# Sequence changes in a minibinder against SdhE

The target is the bacterial FAD assembly factor SdhE.

Target sequence: MTGSGGDGTDTDLSRLRWGCRRGMRELDLLLLAFLERAYAAQPQNTRAAFRRLLRMPDPLLLEWLLGRCIPPDPELAHVVAEIRRTAAA

Starting binder sequence: SEIEEKEREMRELLEIFNKIFVKYEDAMEAGDGRRAEALLRALLQVYREYNKVYQIKKRLEAAAQ

Co-folded model of the target and the binder:
């Protein structure tokens, strides 16, 4: 429930899961697979980069996750690579 | 060198990208949909240019090996 904002893990995951639902099957599946299978084990800076990635507009996410392009920001480029690696596993 | 020149161009484009993104977020937060759409188009255009320069850099690096 509430009050335990200091822990925040359950609420954070629910917010992140909602942010992964972009309305496109292929994109949603990539983002959700990473969140469920890999996110918790990532270093703090990679987890923060994932949260930043979810703020990006869908056309950029499509270019980076489904296209052959990389984000210009190195930390975003790293988390995109990790999302792709998780999906390929 | 040509590789260093492309790296400089990429850094300049990244700076432009980040400035436009801040304005895009501001427009979205303000509910200014027309401005947000224009800024999104600008973001995509800058990113396309960034990617073109990146691909040129990759070809130069491969040729230098």
């Amino acid at each position: 429930m509430t009050g335990s904002g200091g822990d925040g893990t359950d609420t954070d995951l629910s917010r992140l899961r909602w942010g992964c639902r972009r309305g496109m099957r292929e994109l949603d599946l990539l983002l959700l697979a990473f969140l469920e299978r890999a996110y918790a084990a990532q270093p703090q800076n990679t987890r923060a980069a994932f949260r930043r990635l979810l703020r990006m507009p869908d056309p950029l996410l499509l270019e980076w996750l489904l296209g052959r392009c990389i984000p210009p920001d190195p930390e975003l480029a790293h988390v995109v690579a990790e999302i792709r690696r998780t999906a390929a596993a | 060198s040509e590789i260093e020149e492309k790296e400089r161009e990429m850094r300049e484009l990244l700076e432009i990208f980040n400035k436009i993104f801040v304005k895009y977020e501001d427009a979205m937060e303000a509910g200014d949909g027309r401005r947000a759409e224009a800024l999104l188009r600008a973001l995509l255009q800058v990113y396309r240019e960034y990617n073109k320069v990146y691909q040129i850099k990759k070809r130069l690096e491969a040729a230098a090996q």

All structures, and the effect of every change on binding, are computed predictions rather than measurements.

## Asn51Gln

Asn51, in the binder's second helix, only grazes target Cys69. Changing it to glutamine is predicted to be a non-event for binding, and the starting sequence remains the working design. The longer side chain rests against Cys69, but this contact brings no evident benefit.

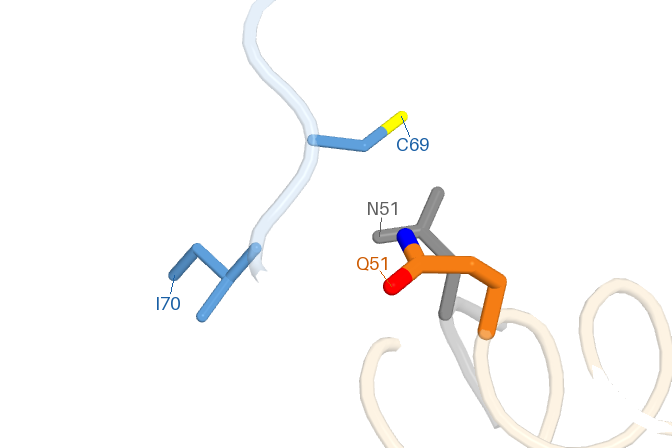
Asn51Gln beside target Cys69 and Ile70, with the old side chain gray, the new one orange and target residues blue. In every panel, a dashed line is a polar contact in that particular model; a bond that most other predictions lack is treated as absent in the text.

## Phe17Trp/Phe21Tyr/Glu25Arg

In the binder's first helix, Phe17 contacts target Leu60 and Trp64, Phe21 meets target Met56, and Glu25 forms a salt bridge with target Arg55. With all three changed, predicted binding deteriorates relative to the working design. No reliable bound arrangement emerges. Larger rings may crowd the interface and Arg25 may repel target Arg55, but these effects cannot be separated.

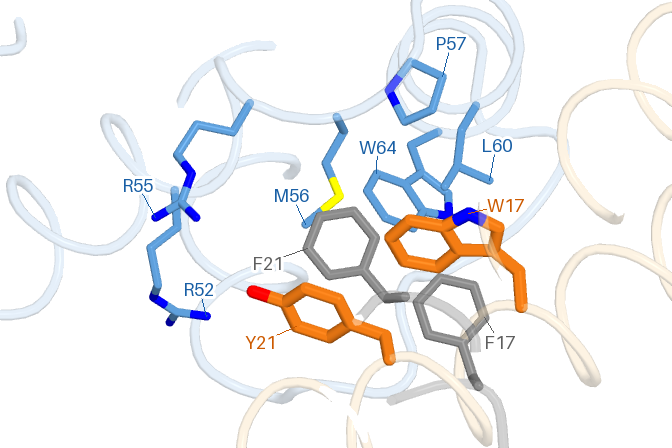
Phe17Trp and Phe21Tyr near target Arg55, Met56, Leu60 and Trp64.

## Tyr24Met

Binder Tyr24 lies against Pro57 in a target loop. The computed binding outlook for methionine here is negative. The binder's placement becomes uncertain, possibly because a flexible chain cannot replace the flat aromatic face against which proline rings often stack.

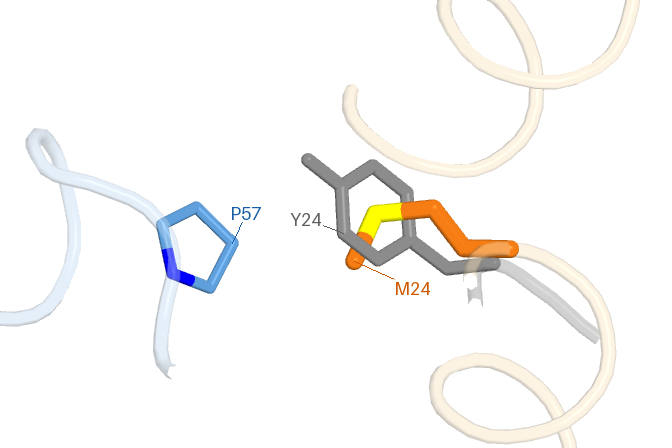
Tyr24Met beside target Pro57.

## Phe17Leu

This design changes only binder Phe17, whose ring meets target Leu60 and Trp64. Leucine is a predicted loss for binding. The model finds no dependable docking, which suggests that this hydrophobic patch needs the reach or shape of a phenyl ring.

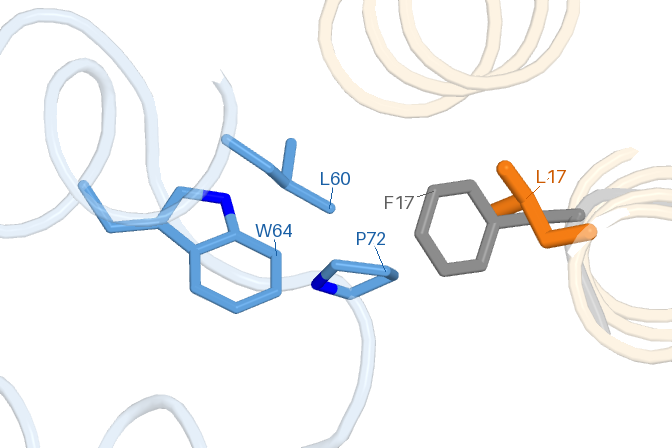
Phe17Leu with target Leu60, Trp64 and Pro72.

## Tyr50Phe

Tyr50, in the binder's second helix, rests on target Pro72. With phenylalanine, predicted binding improves greatly, and this becomes the working design. Phe50 touches both Ile70 and Pro72 of the target, while binder Phe17 gains contact with target Met56. Removing the hydroxyl may let the ring settle better against the nonpolar loop, at least among these neighboring binder residues.

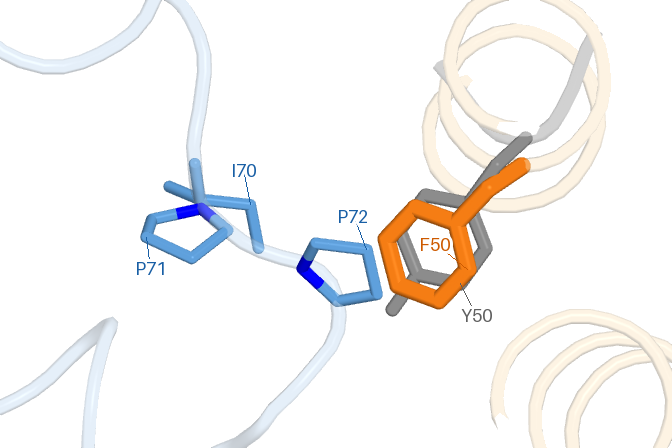
Tyr50Phe beside target Ile70, Pro71 and Pro72.

## Leu40Ala/Leu43Met/Asn51Tyr

Binder Leu40 sits against target Pro57, while binder Leu43 and Asn51 only brush target Pro57 and Cys69, respectively. The modelled binding outlook for the combination is positive, and all three changes are carried forward.

Ala40 still meets Pro57, Met43 covers target Pro57 and Leu60, and Tyr51 lies against Cys69. Binder Arg48 gains a salt bridge with target Glu63, although binder Leu44 loses touch with Leu60. Fuller packing at positions 43 and 51 may help, but no single change can be credited.

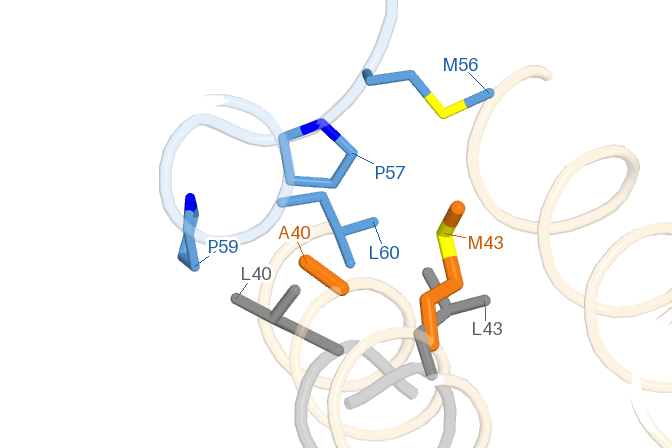
Leu43Met and Leu40Ala near target Met56, Pro57, Pro59 and Leu60.

## Ala40Tyr

Binder Ala40 presents a methyl group to target Pro57. Tyrosine here is predicted to be a large loss for binding. The complex has no well-defined arrangement, plausibly because the bulky ring does not fit so close to the target.

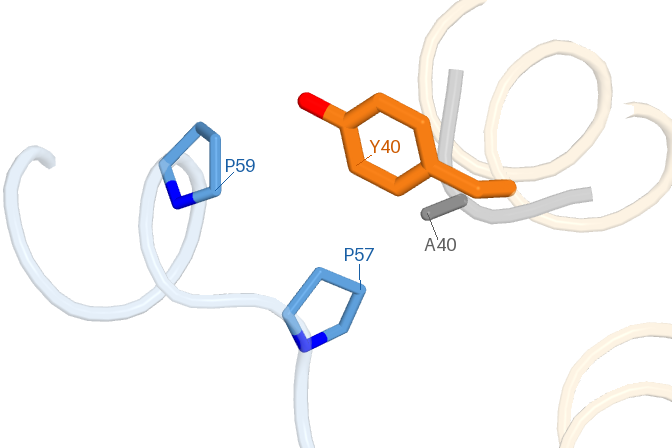
Ala40Tyr beside target Pro57 and Pro59.

## Ala40Val

The same alanine, facing target Pro57, is changed to valine. Predicted binding holds steady, and the working design keeps Ala40. Val40 reaches target Pro59 as well as Pro57, and binder Leu44 regains target Leu60. The site apparently has room for a small branched residue without rewarding the extra contact.

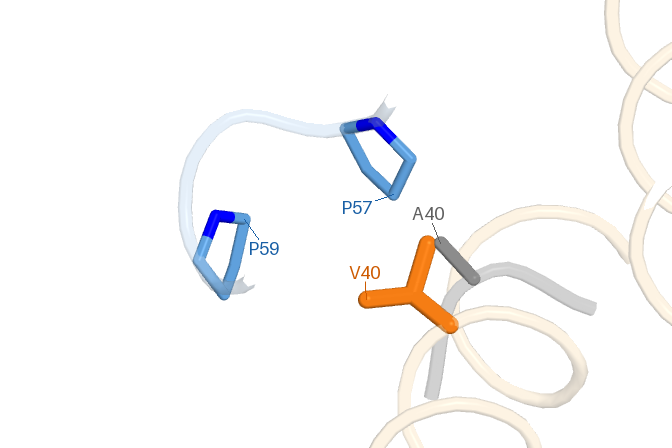
Ala40Val beside target Pro57 and Pro59.

## Phe50Met

In the working design, binder Phe50 leans on target Pro72. The computed binding outlook for methionine is strongly negative. Met50 still touches Pro72, but binder Phe17 loses target Met56 and Pro72. A rigid ring may support the loop in a way that a flexible hydrophobic chain cannot.

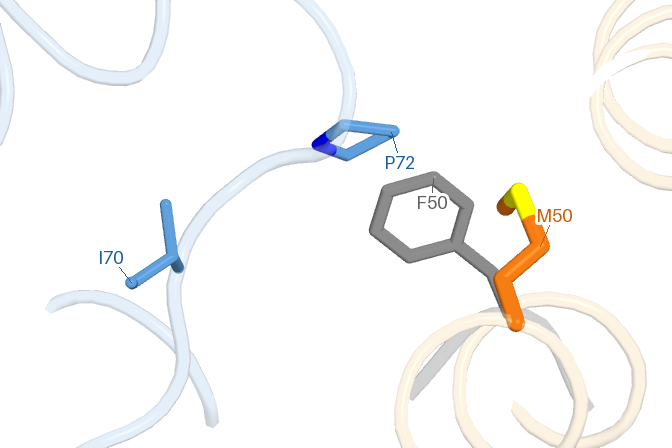
Phe50Met with target Ile70 and Pro72.

## Phe17Met/Phe50Asp/Tyr54Asn

Binder Phe17 now contacts target Met56, Leu60, Trp64 and Pro72, while binder Phe50 and Tyr54 meet target Pro72 and Ile70, respectively. Replacing all three is a large predicted loss for binding. The binder cannot be placed reliably. Removing these rings and offering polar groups to a nonpolar loop is a likely cause, though each change's share is unknown.

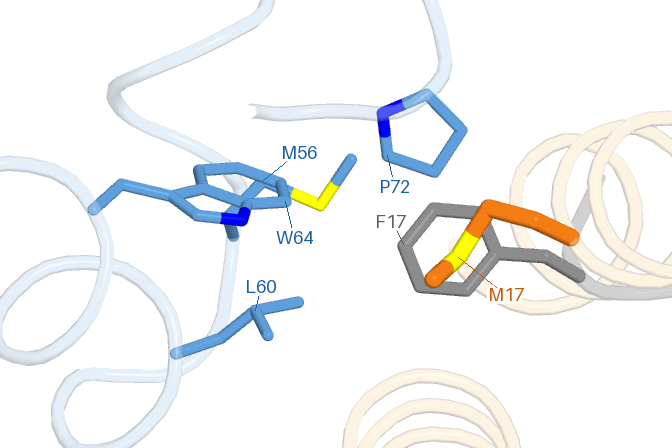
Phe17Met among target Met56, Leu60, Trp64 and Pro72.

## Phe50Tyr

This change returns binder Phe50, on target Pro72, to the starting tyrosine. Modelled binding stays about level with the working design, which retains Phe50. Tyr50 keeps the Pro72 contact, while binder Phe17 loses target Met56 and Pro72, and binder Tyr47 loses its packing against target Ile70.

The earlier advantage of phenylalanine thus seems to depend on the surrounding sequence, for reasons the contacts do not reveal. Phe17 loses the same contacts with Phe50Met, so the missing ring is the likelier explanation for that result.

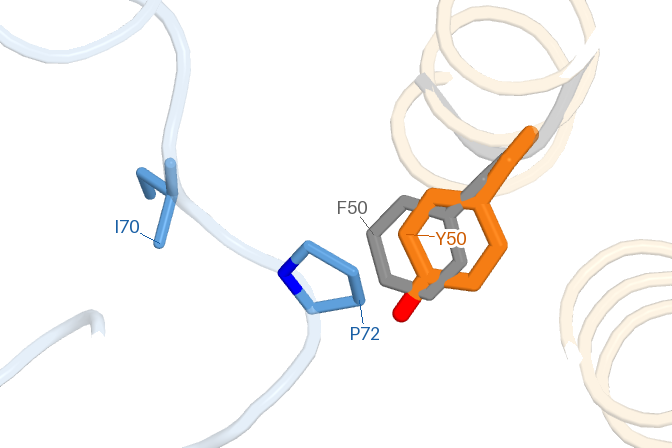
Phe50Tyr with target Ile70 and Pro72.

## Phe21Met

Binder Phe21 lies across target Arg55 and Met56. For methionine, the predicted binding outlook is sharply negative. Met21 keeps only Met56, suggesting that the breadth of the ring and its contact with the arginine matter.

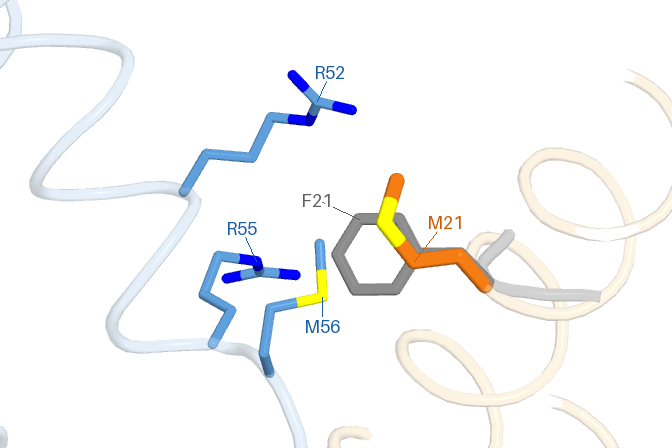
Phe21Met near target Arg52, Arg55 and Met56.

## Phe50Ser

Serine replaces the binder's Phe50 ring on target Pro72. The change is computed to be a major loss for binding. Ser50 makes no persistent contact with the target and is probably too short and polar to cover the proline.

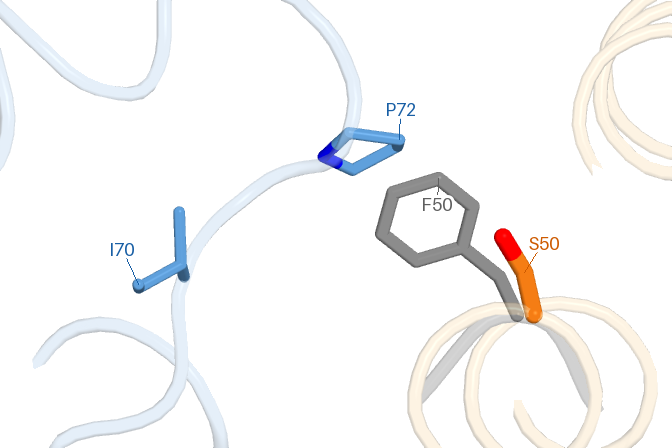
Phe50Ser with target Ile70 and Pro72.

## Leu44Glu

Binder Leu44 touches Pro59 in a target helix. With glutamate, predicted binding falls far below that of the working design. No trustworthy bound structure results. A carboxylate would be costly to bury here and might also be repelled by nearby target Glu63.

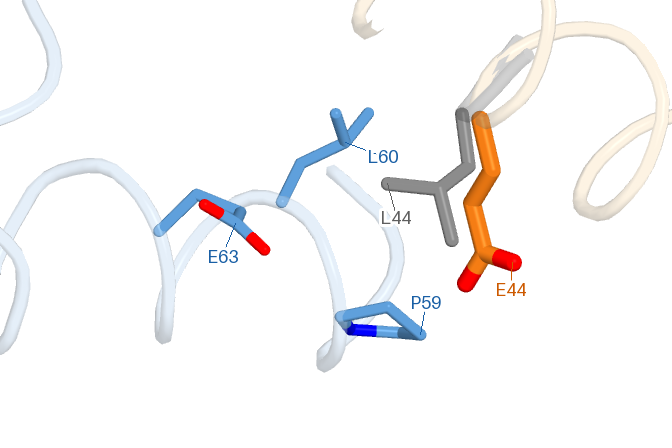
Leu44Glu, overlaid on the earlier design's pose, with target Pro59, Leu60 and Glu63.

## Tyr47Ser

Binder Tyr47 contacts target Leu60, Trp64, Cys69, Ile70 and Pro72, and hydrogen-bonds to the Ile70 backbone. The computed binding outlook for serine is positive, and the change enters the working design.

Ser47 keeps the backbone hydrogen bond and the Pro72 contact, and also hydrogen-bonds to Trp64. Binder Leu44 and Phe50 regain target Leu60 and Ile70, respectively. A compact hydroxyl-bearing residue may satisfy the target's polar groups while letting its neighbors pack more closely.

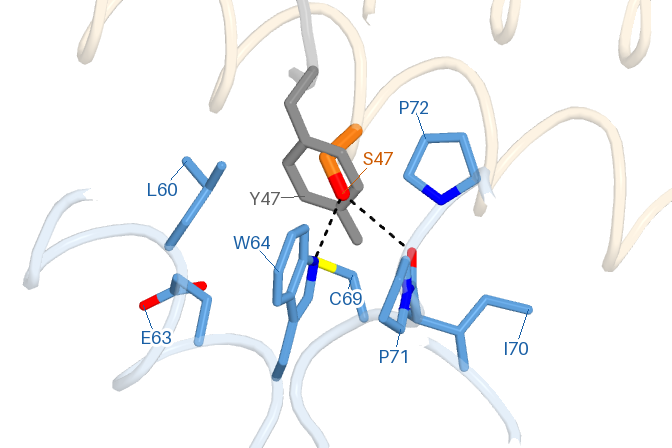
Tyr47Ser among target Leu60, Trp64, Cys69, Ile70 and Pro72.

## Phe21Lys/Tyr24Ile/Tyr51Gln

Binder Phe21 meets target Arg55 and Met56, Tyr24 meets target Pro57, and Tyr51 now spans target Arg68, Cys69 and Ile70. Together the changes are a large predicted loss for binding. The binding mode is unresolved. Losing the rings at 21 and 24 fits the earlier single changes, and lysine may repel Arg55, but no individual effect is isolated.

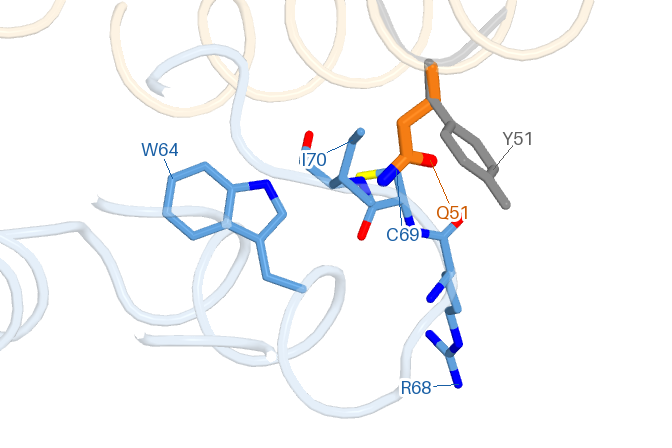
Tyr51Gln, overlaid on the earlier design's pose, with target Trp64, Arg68, Cys69 and Ile70.

## Leu44Phe

Binder Leu44 now sits against target Leu60 and Glu63. With phenylalanine, modelled binding deteriorates relative to the working design. Phe44 keeps both contacts and adds target Pro59, but the salt bridge from binder Arg48 to Glu63 disappears. The larger ring may disturb that pairing at a cost greater than its added packing repays.

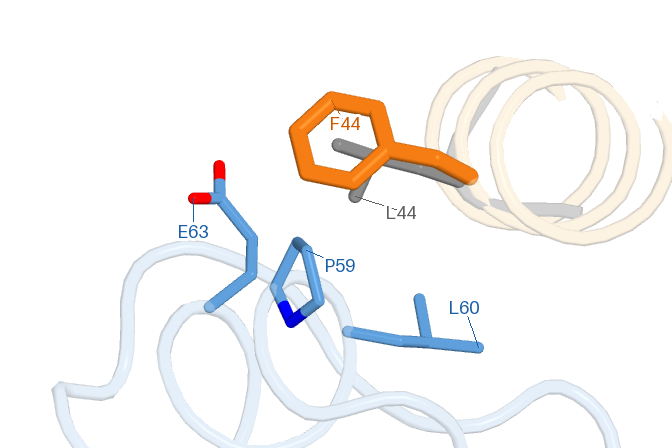
Leu44Phe beside target Pro59, Leu60 and Glu63.

## Glu9Ile/Arg11Lys/Met43Leu

Binder Glu9 and Arg11 have no lasting contact with the target, whereas Met43 touches target Pro57 and Leu60. The predicted binding outlook for the combination is neutral, and it is not carried forward. Ile9 and Lys11 likewise stay clear of the target, and Leu43 retains only Pro57. Contact between position 43 and Leu60 appears dispensable in this setting.

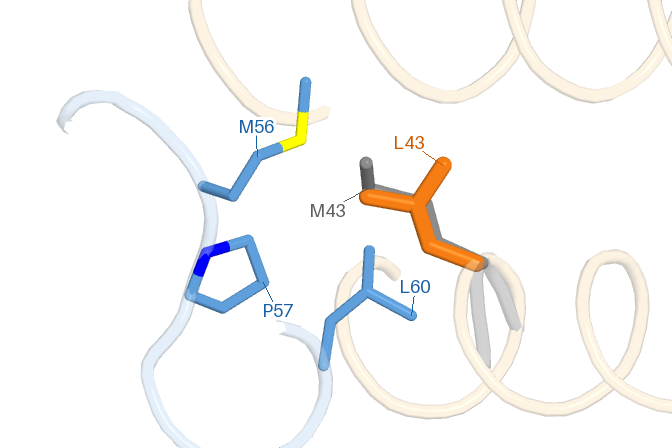
Met43Leu near target Met56, Pro57 and Leu60.

## Leu40Ala/Leu43Met/Tyr47Ser/Tyr50Phe/Asn51Tyr

These retained changes define the best design overall, which has a confidently modelled interface and is predicted to bind far better than the starting sequence.

Final binder sequence: SEIEEKEREMRELLEIFNKIFVKYEDAMEAGDGRRAEALARAMLQVSREFYKVYQIKKRLEAAAQ

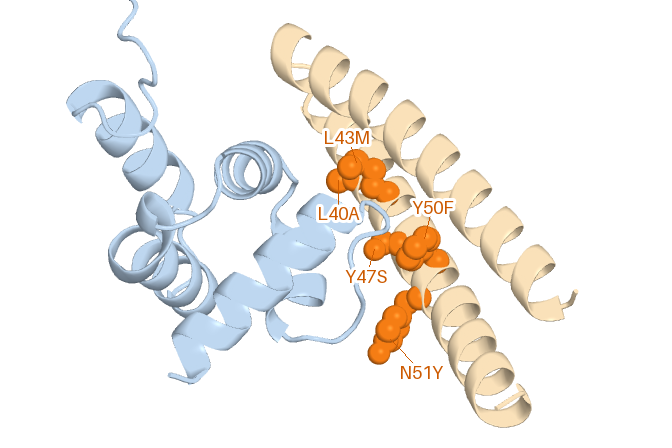
The final complex, with the target pale blue, the binder pale orange and side chains that differ from the start as orange spheres.

The predictions favor a binder that lays aromatic rings over two largely nonpolar regions of SdhE. From the first helix, Phe17 covers target Met56, Leu60, Trp64 and Pro72, Phe21 covers target Arg55 and Met56, and Tyr24 covers target Pro57. From the second, Phe50, Tyr51 and Tyr54 line the target loop from Arg68 to Pro72. Position 50 appears to need a ring, with phenylalanine the more dependable choice, whereas the tyrosines at 51 and 54 are not tested in isolation.

Between these regions, the predictions favor modest side chains on the binder: alanine or valine at 40, methionine or probably leucine at 43, leucine at 44, and a hydrogen-bonding serine at 47. Binder Glu25 and Arg48 add salt bridges to target Arg55 and Glu63, although neither is changed alone. The changes to avoid are nonaromatic residues at 17, 21, 24 or 50, bulky rings at 40 or 44, and a negative charge at 44.